Side-chain choices for an antibody Fv against a Streptomyces fibronectin type III domain-containing protein

A valine on a beta strand sits in the middle of this site on a Streptomyces fibronectin type III domain-containing protein. In the starting antibody Fv, all three heavy-chain CDR loops converged on it. The structures and binding effects here were computed rather than measured, so they may not hold in an experiment.

Target sequence: MTDGIHTEPGLSEGKTYRLKLVCVGSGSAELEFVPANAGTAATVPCDESVVQQRVTADELVRINVAGAKGATGVIAWQIDAP

Starting Fv: VH: QVQLQESGPGLVKPSETLSLTCTVSGGSISSDDYHWGWIRQPPGKGLEWIGSIDYDGVTIYNPSLKSRVTISVDTSKNQFSLKMNSMTAADTAVYYCARHNSDDGGGKIRNLSSDFDYWGQGTLVTVSS VL: QSALTQPPSVSGAPGQRVAISCTGSSADSDDDLEVHWYQQLPRTAPKLLIYGNSNRPSGVPDRFSGSQSGTSASLVITGLQPEDEADYFCQSFDIDRVAVVFGTGTKVTVL

Folding the sequences together gives this model.
Amino acid sequence: MTDGIHTEPGLSEGKTYRLKLVCVGSGSAELEFVPANAGTAATVPCDESVVQQRVTADELVRINVAGAKGATGVIAWQIDAP
Amino acid sequence: QVQLQESGPGLVKPSETLSLTCTVSGGSISSDDYHWGWIRQPPGKGLEWIGSIDYDGVTIYNPSLKSRVTISVDTSKNQFSLKMNSMTAADTAVYYCARHNSDDGGGKIRNLSSDFDYWGQGTLVTVSS
Amino acid sequence: QSALTQPPSVSGAPGQRVAISCTGSSADSDDDLEVHWYQQLPRTAPKLLIYGNSNRPSGVPDRFSGSQSGTSASLVITGLQPEDEADYFCQSFDIDRVAVVFGTGTKVTVL
């Protein structure tokens, strides 16, 4: 089983939030949303660049971040209110 | 029970390089759950994070110090180390090593937003001619 | 500004309640901000007191509690004891700088 970061943030329904991620190390991490229409899936390269996505919380949202195969690194994330 | 201990010289001359080592005991430095960090505190002042490293050698540095700091790891000795170039009087501080919690449920992607749960006793480094 | 702001000092008599704020002037997040708290007794290393806003590690008395609302976090000490006289620091992470940040520190004095 490949695991990663799985979080269900307590977001207010109907509001759009800003999700920021940064990864440092080698390779990349993959960002996914459940349901898929809560935000745009993205690749987060482990090069210290800040990746930013919108998250709309019409219902409970799960945010999943997992390293791509062979990735090593550290990640931080932050959800900003509108 | 994890314990961390700093070692190195307590006196450094201006423009020289500080070299400190942290020895980890009661646990393995080779863990996917943790980073290993250096933090300093000038006398009577607050805490400043210097940087952190994992056992694979991935480093994250405080941007304000990055140009003159190197952190390294030696898993065979269960140690990690700090080098800081071009020391000045402003760098006089107690230097701590600490275990940076990074548990995110597994894998090689580790969380930087977490706490430091075990700290060394600290070592005073004075920069003076 | 990269530091989290704390009051320089607070004081209380034994048995009283004191609260310490931790405010990020440059942070825009309010829902998943993780703030950790450290106690530093005189001439000792910092010790983890609260992690993840409100969780106490084993061995920390339940008179210490933490909370977060908006851009601010709070550490509360109830039933203040003489041994609580120490410096207290909050800590978070600044994602735009990719850096761990500590608060400015608060000295708690027990009267």

Binder residues are marked HC (heavy chain) or LC (light chain), and all others belong to the target. Numbering is sequential along each chain and follows no antibody scheme.

At the start, CDR-H3 paired its backbone with target Gly73 and Ile75, on either side of the central Val74. CDR-L3 covered the neighbouring surface around Val22 and Ala76, while salt bridges joined HC Lys66 to Glu48 and LC Asp96 to Lys20. Each variant was compared with the parent sequence, meaning the best design at that point.

The first variant was HC p.His35Asp in CDR-H1, where the histidine rested against target Val74. Predicted affinity was about the same, and the substitution was not kept. The aspartate only grazed Val74, while LC Asp32 picked up a contact with Pro9. The histidine's packing apparently contributed little.

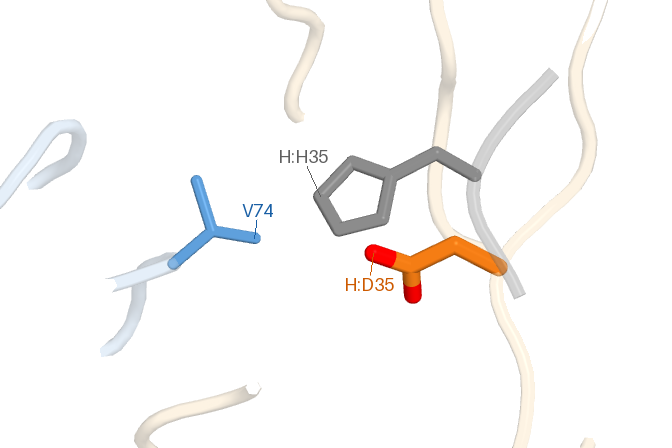
HC p.His35Asp beside target Val74, with the old side chain gray, the new one orange and target residues blue. Each close-up shows one of several predicted models, with close polar atoms joined by dashes; the description keeps to bonds found in a majority of the models.

LC p.Ser29Arg changed a CDR-L1 serine that brushed target Ile79, Asp80 and Ala81. The calculation showed no real preference, so the serine stayed. The arginine made glancing contact with Gln78 and Asp80 but formed no salt bridge, which may be why its charge added nothing.

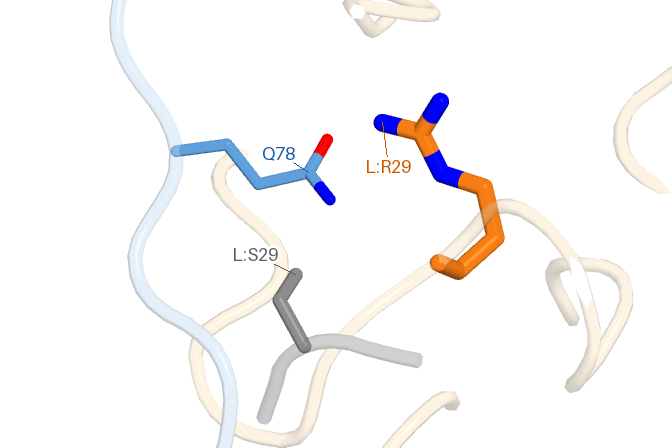
LC p.Ser29Arg near target Gln78, with the old binder laid onto the new pose.

In CDR-H2, HC p.Ile60Trp replaced an isoleucine lying against target Val24 and Val74. This was predicted to strengthen binding greatly, and the variant became the parent sequence. The tryptophan settled on Val74, which HC His35 no longer packed against. Around it, HC Val58 met Val24, HC Asp56 hydrogen-bonded to Thr72, and HC Lys108 gained a backbone hydrogen bond to Asp3. The broad indole probably covered the valine better and helped seat the nearby loops.

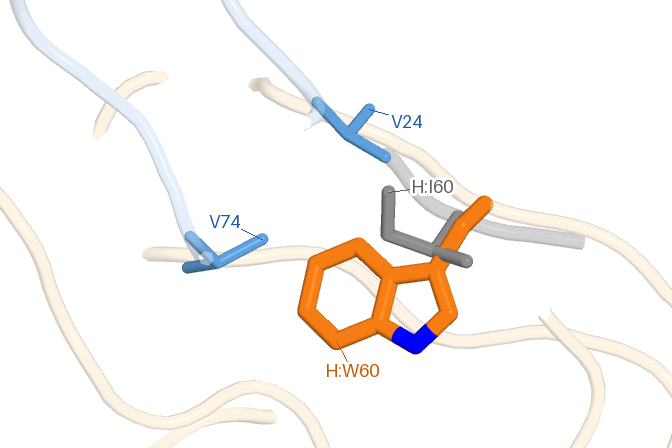
HC p.Ile60Trp with target Val24 and Val74.

HC p.Asp56Lys and HC p.Trp60Leu together changed the CDR-H2 residues that bonded to target Thr72 and covered Val74. The modelled interface deteriorated sharply. The lysine scarcely reached Thr72, and the leucine lay on Val24, with HC His35 returning to Val74. That fits a need for a large ring at HC position 60, although the lysine may share the blame.

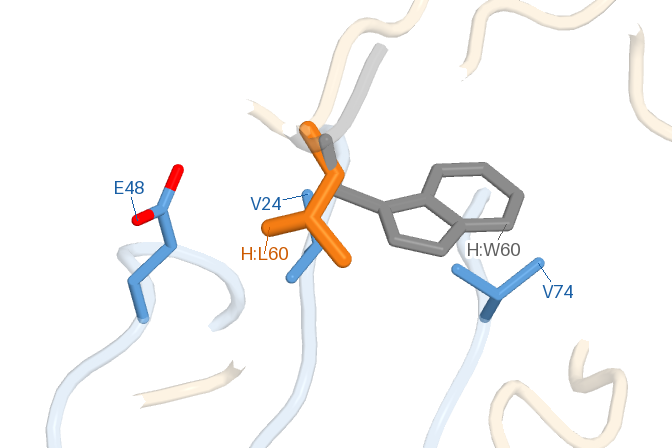
HC p.Trp60Leu with target Val24, Glu48 and Val74.

The next variant combined LC p.Asp30Lys, at a CDR-L1 residue just reaching target Ala81, with LC p.Phe93Met, at the CDR-L3 ring resting on Ala76. The calculation strongly disfavored it. No reliable binding pose emerged, so there were no new contacts to interpret.

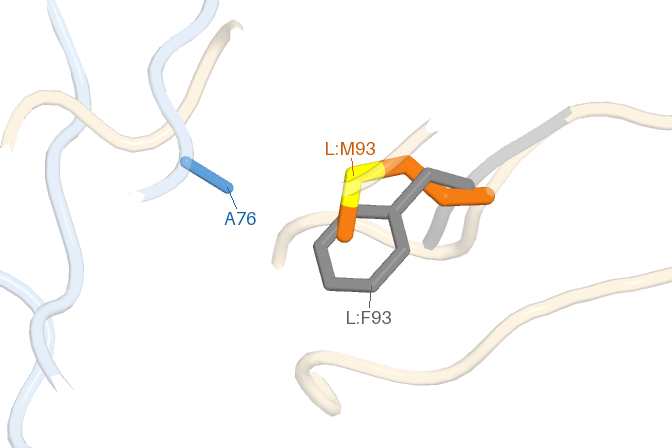
LC p.Phe93Met near target Ala76, with the variant laid onto the earlier design's pose.

LC p.Phe93Met was then paired with HC p.Gly107Thr, changing the ring on target Ala76 and a CDR-H3 glycine that skimmed Asp3. Predicted affinity was far lower, and again the complex could not be modelled with confidence. The shared substitution suggests that the flat ring over a small alanine mattered, but it was never tested alone.

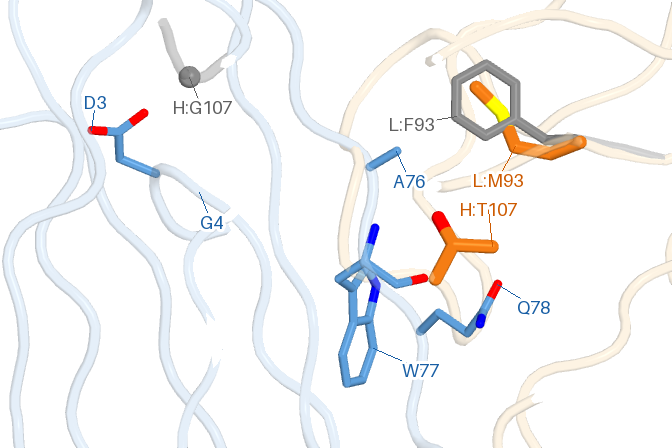
HC p.Gly107Thr and LC p.Phe93Met laid onto the earlier design's pose, with target Asp3, Gly4, Ala76, Trp77 and Gln78.

HC p.Gly107Asn and LC p.Asp30Ser altered the residues lightly touching target Asp3 and Ala81, respectively. Predicted binding hardly moved, and the parent sequence stood. The asparagine grazed Gly4, the serine hydrogen-bonded to Asp80, and LC Asp32 met Ile79. Those gains may have been offset by the loss of the bonds from HC Asp56 to Thr72 and HC Lys108 to Asp3.

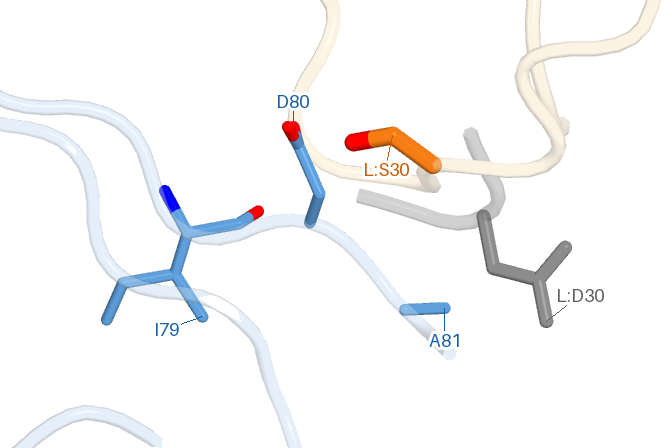
LC p.Asp30Ser with target Ile79, Asp80 and Ala81.

LC p.Asp30Gly and LC p.Asp32Asn removed two CDR-L1 carboxylates, the first just reaching target Ala81 and the second without a stable partner. The pair was favored by the calculation and carried forward into the parent sequence. The glycine made no lasting contact, the asparagine lay against Ile79, and HC Ile109 gained a main-chain hydrogen bond with Gly4. Less negative charge near target Asp80, or a more flexible loop, could explain this, but neither substitution can be credited alone.

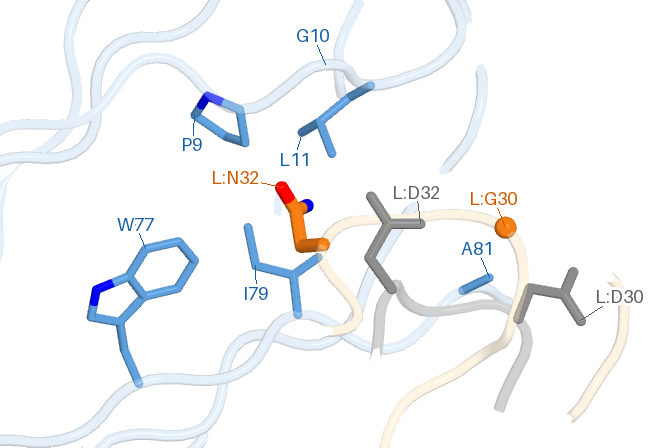
LC p.Asp30Gly and LC p.Asp32Asn with target Pro9, Gly10, Leu11, Trp77, Ile79 and Ala81.

HC p.Ile109Phe enlarged a CDR-H3 residue nestled among target Gly4, Ala29, Gly67, Gly73 and Ile75, with backbone bonds to Asp3 and Gly4. It was predicted to weaken binding. The ring reached Cys23, Ala71 and Thr72, but both bonds disappeared, and LC Asp31 ended up near the like-charged Asp80. The extra bulk probably shifted the whole fit.

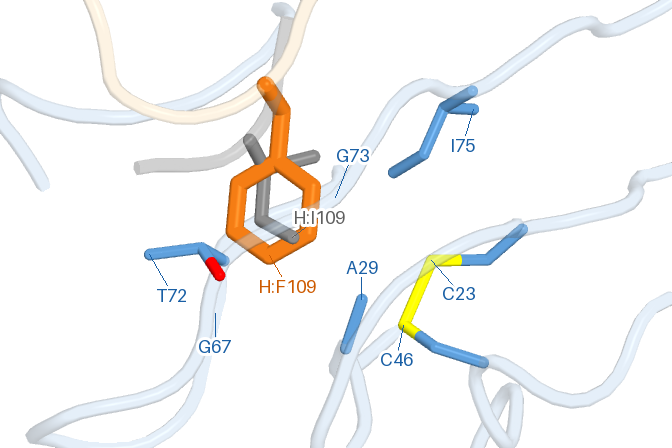
HC p.Ile109Phe among target Cys23, Ala29, Cys46, Gly67, Thr72, Gly73 and Ile75.

HC p.Trp60Ile reversed the substitution over target Val74, alongside HC p.Ser113Leu at a CDR-H3 serine on the fringe of Ile75 and Ala76. The combination was expected to hurt. The leucine gained packing against Ala76 and Trp77, while the isoleucine sat on Val24 instead of Val74. Losing the indole is the likelier cause, given its earlier effect, and the leucine's own contribution is unknown.

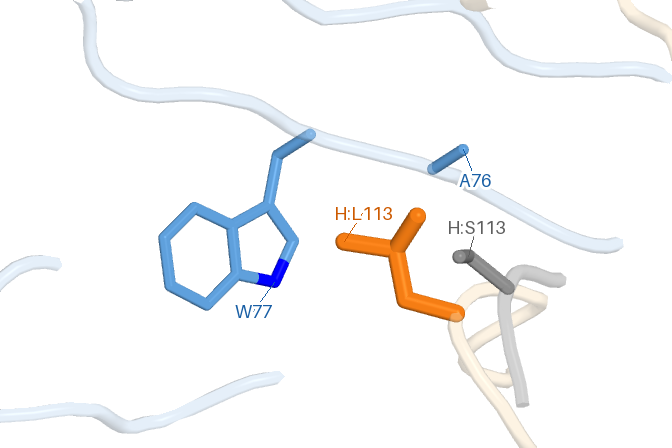
HC p.Ser113Leu with target Ala76 and Trp77.

HC p.Ile109Phe, in the hollow by target Gly67, was also combined with HC p.Leu112Gly, which removed a CDR-H3 side chain spanning Val74, Ile75 and Ala76. Predicted affinity was lower. The glycine kept only the main-chain bond to Ile75, and the phenylalanine reached Cys23 and Cys46 without bonding to Asp3 or Gly4. Since phenylalanine was disfavored alone, this says little about the glycine.

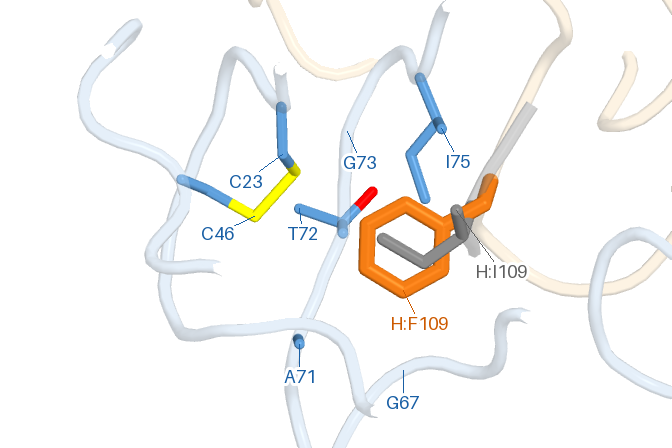
HC p.Ile109Phe with target Cys23, Cys46, Gly67, Ala71, Thr72, Gly73 and Ile75.

HC p.Asn111Asp put a charge on a CDR-H3 residue that leaned on target Ile5. The modelled interface deteriorated. The aspartate lay against Trp77 instead, and HC Ile109 lost its hold on Asp3 and Gly4. A carboxylate is costly to strip of water, so it probably suited these nonpolar neighbours less than the similarly sized amide.

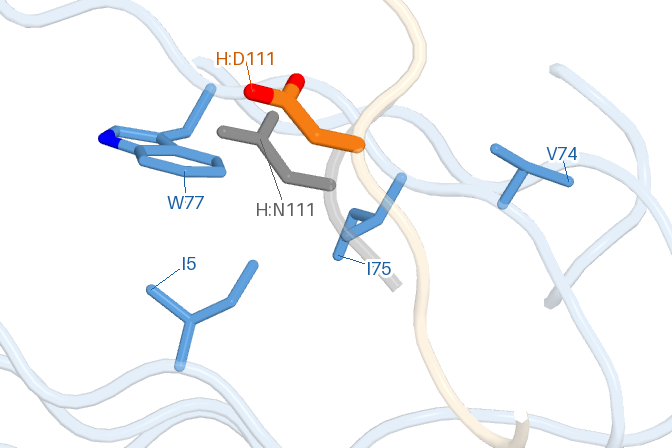
HC p.Asn111Asp with target Ile5, Val74, Ile75 and Trp77.

HC p.Lys108Tyr and HC p.Arg110Thr came next in CDR-H3. The lysine lay along target Thr72 with backbone bonds to Asp3 and Gly73, while the arginine touched Val74 and paired with Gly73 and Ile75. The calculation disfavored the variant. The tyrosine found no steady partner, and the threonine only skimmed Ile5 and Ile75. Backbone pairing apparently depended on one or both side chains, perhaps through their length or their charge against an acidic target.

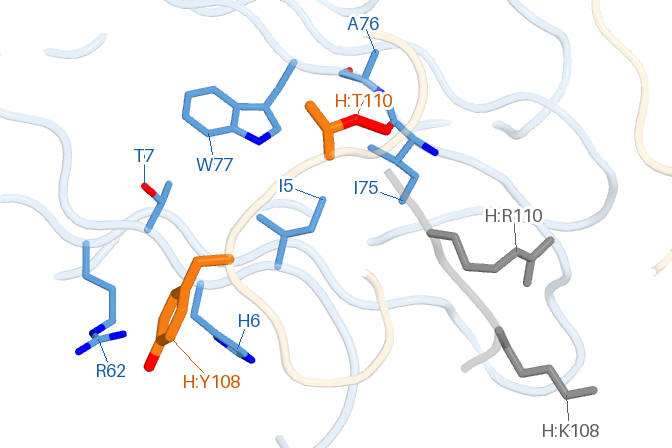
HC p.Lys108Tyr and HC p.Arg110Thr near target Ile5, Ile75 and Trp77, with the old binder laid onto the new pose.

HC p.Leu112Ala shortened the side chain lying across target Val74, Ile75 and Ala76. Predicted affinity was essentially unchanged, and the leucine was retained. The alanine still touched Val74 and kept the main-chain bond to Ile75, which may be most of what this position needs. HC Ile109 lost its bond with Gly4, so that bond alone seems dispensable.

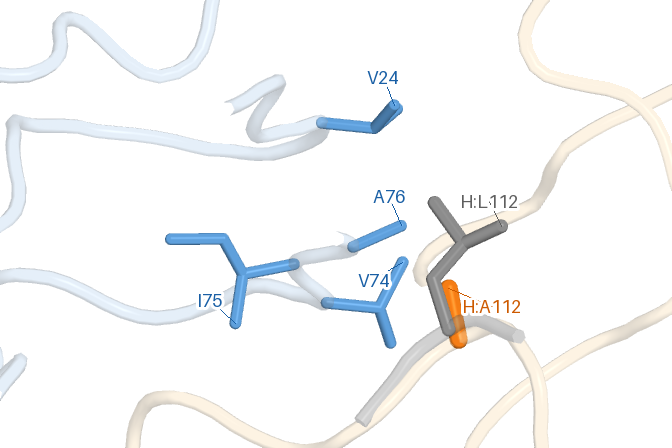
HC p.Leu112Ala with target Val24, Val74, Ile75 and Ala76.

HC p.Gly106Asp changed a CDR-H3 glycine close to target Thr2, Asp3 and Gly4, and LC p.Ser29Ile changed a serine that by then had no consistent contact. Together they were predicted to weaken binding. The isoleucine stayed unengaged, the aspartate grazed Asp3, and HC Ile109 lost its bonds to Asp3 and Gly4. Repulsion between the aspartates or a stiffer loop is plausible, though the substitutions were not separated.

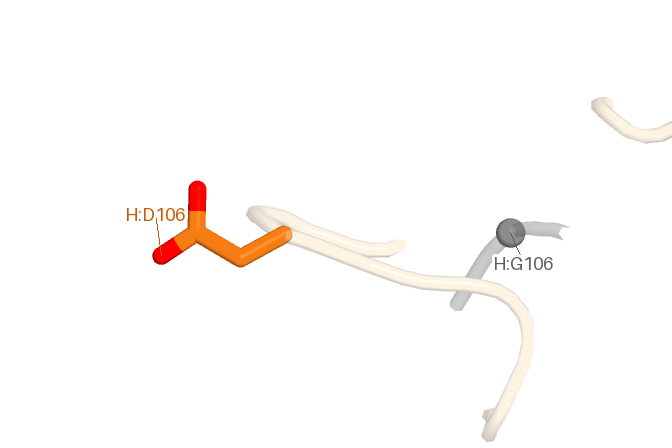
HC p.Gly106Asp, with the old binder laid onto the new pose and no target residue close enough to draw.

HC p.Thr59Val, at a CDR-H2 residue bordering target Val24, was joined by HC p.Ile109Leu in the hollow lined by Ala29, Gly67 and Ile75. This variant was expected to hurt binding. The valine only brushed Val24 and Glu48. The leucine shifted toward Val65 and Ala66, giving up Ala29, Ile75 and the bonds to Asp3 and Gly4. Isoleucine's beta-branched shape may matter here, although the valine could also have contributed.

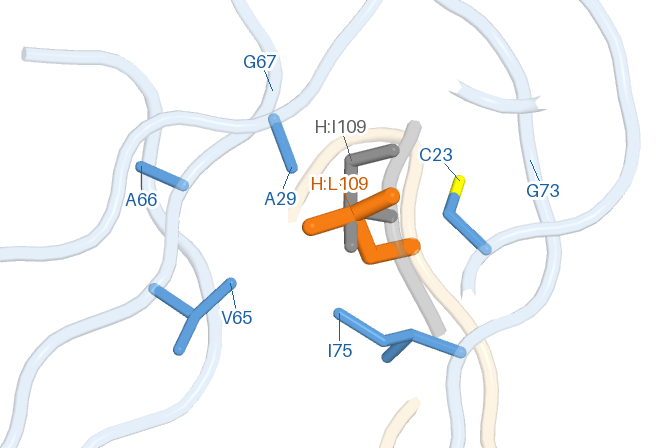
HC p.Ile109Leu among target Cys23, Ala29, Val65, Ala66, Gly67, Gly73 and Ile75.

HC p.Gly105Leu added a side chain to a CDR-H3 glycine in faint contact with target Gly4. Predicted affinity fell. The leucine packed against Ile5, but HC Ile109 lost its bonds to Asp3 and Gly4, and LC Asn32 left Ile79. Glycine probably allowed a loop shape that was worth more than the added hydrophobic contact.

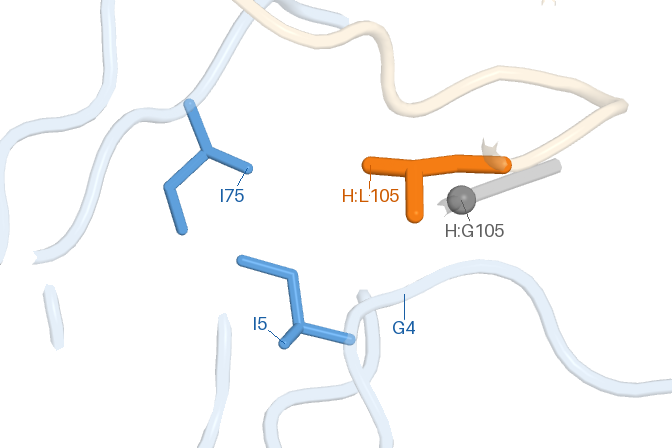
HC p.Gly105Leu with target Gly4, Ile5 and Ile75.

The best design overall carried HC p.Ile60Trp, LC p.Asp30Gly and LC p.Asp32Asn. The calculation favored it far above the starting Fv, with moderate confidence in the modelled interface.

Final Fv: VH: QVQLQESGPGLVKPSETLSLTCTVSGGSISSDDYHWGWIRQPPGKGLEWIGSIDYDGVTWYNPSLKSRVTISVDTSKNQFSLKMNSMTAADTAVYYCARHNSDDGGGKIRNLSSDFDYWGQGTLVTVSS VL: QSALTQPPSVSGAPGQRVAISCTGSSADSGDNLEVHWYQQLPRTAPKLLIYGNSNRPSGVPDRFSGSQSGTSASLVITGLQPEDEADYFCQSFDIDRVAVVFGTGTKVTVL

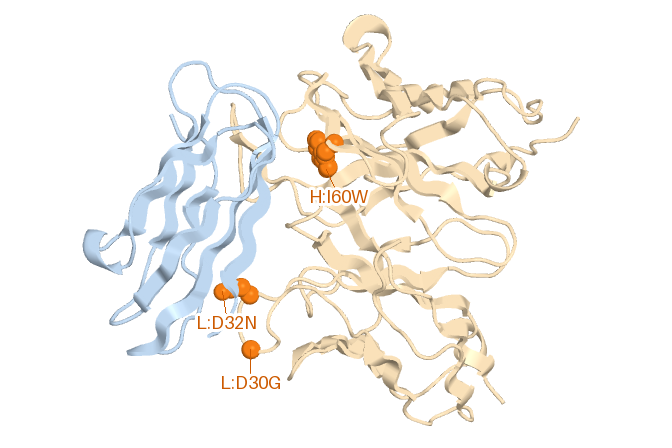
The final complex, with the target pale blue, the binder pale orange and side chains that differ from the start as orange spheres.

Against this target, the predictions favor a CDR-H3 whose backbone pairs with Gly73 and Ile75 through HC positions 108, 110 and 112, together with a tryptophan at HC 60 covering Val74. They prefer isoleucine at HC 109, a neutral amide at HC 111 and glycine at HC 105, while alanine can stand in for leucine at HC 112. Less directly, paired substitutions support keeping HC Gly106, HC Lys108, HC Arg110 and LC Phe93, along with a less acidic CDR-L1. The hydrophobic contacts of LC Ile95 and LC Val98 around Val22 and the salt bridges to Lys20 and Glu48 were present in both the starting and final designs, but were never tested. The predictions argue against an aromatic ring at HC 109, a smaller aliphatic residue at HC 60, bulk at HC 105, and added negative charge where CDR-H3 meets the target's N-terminal segment.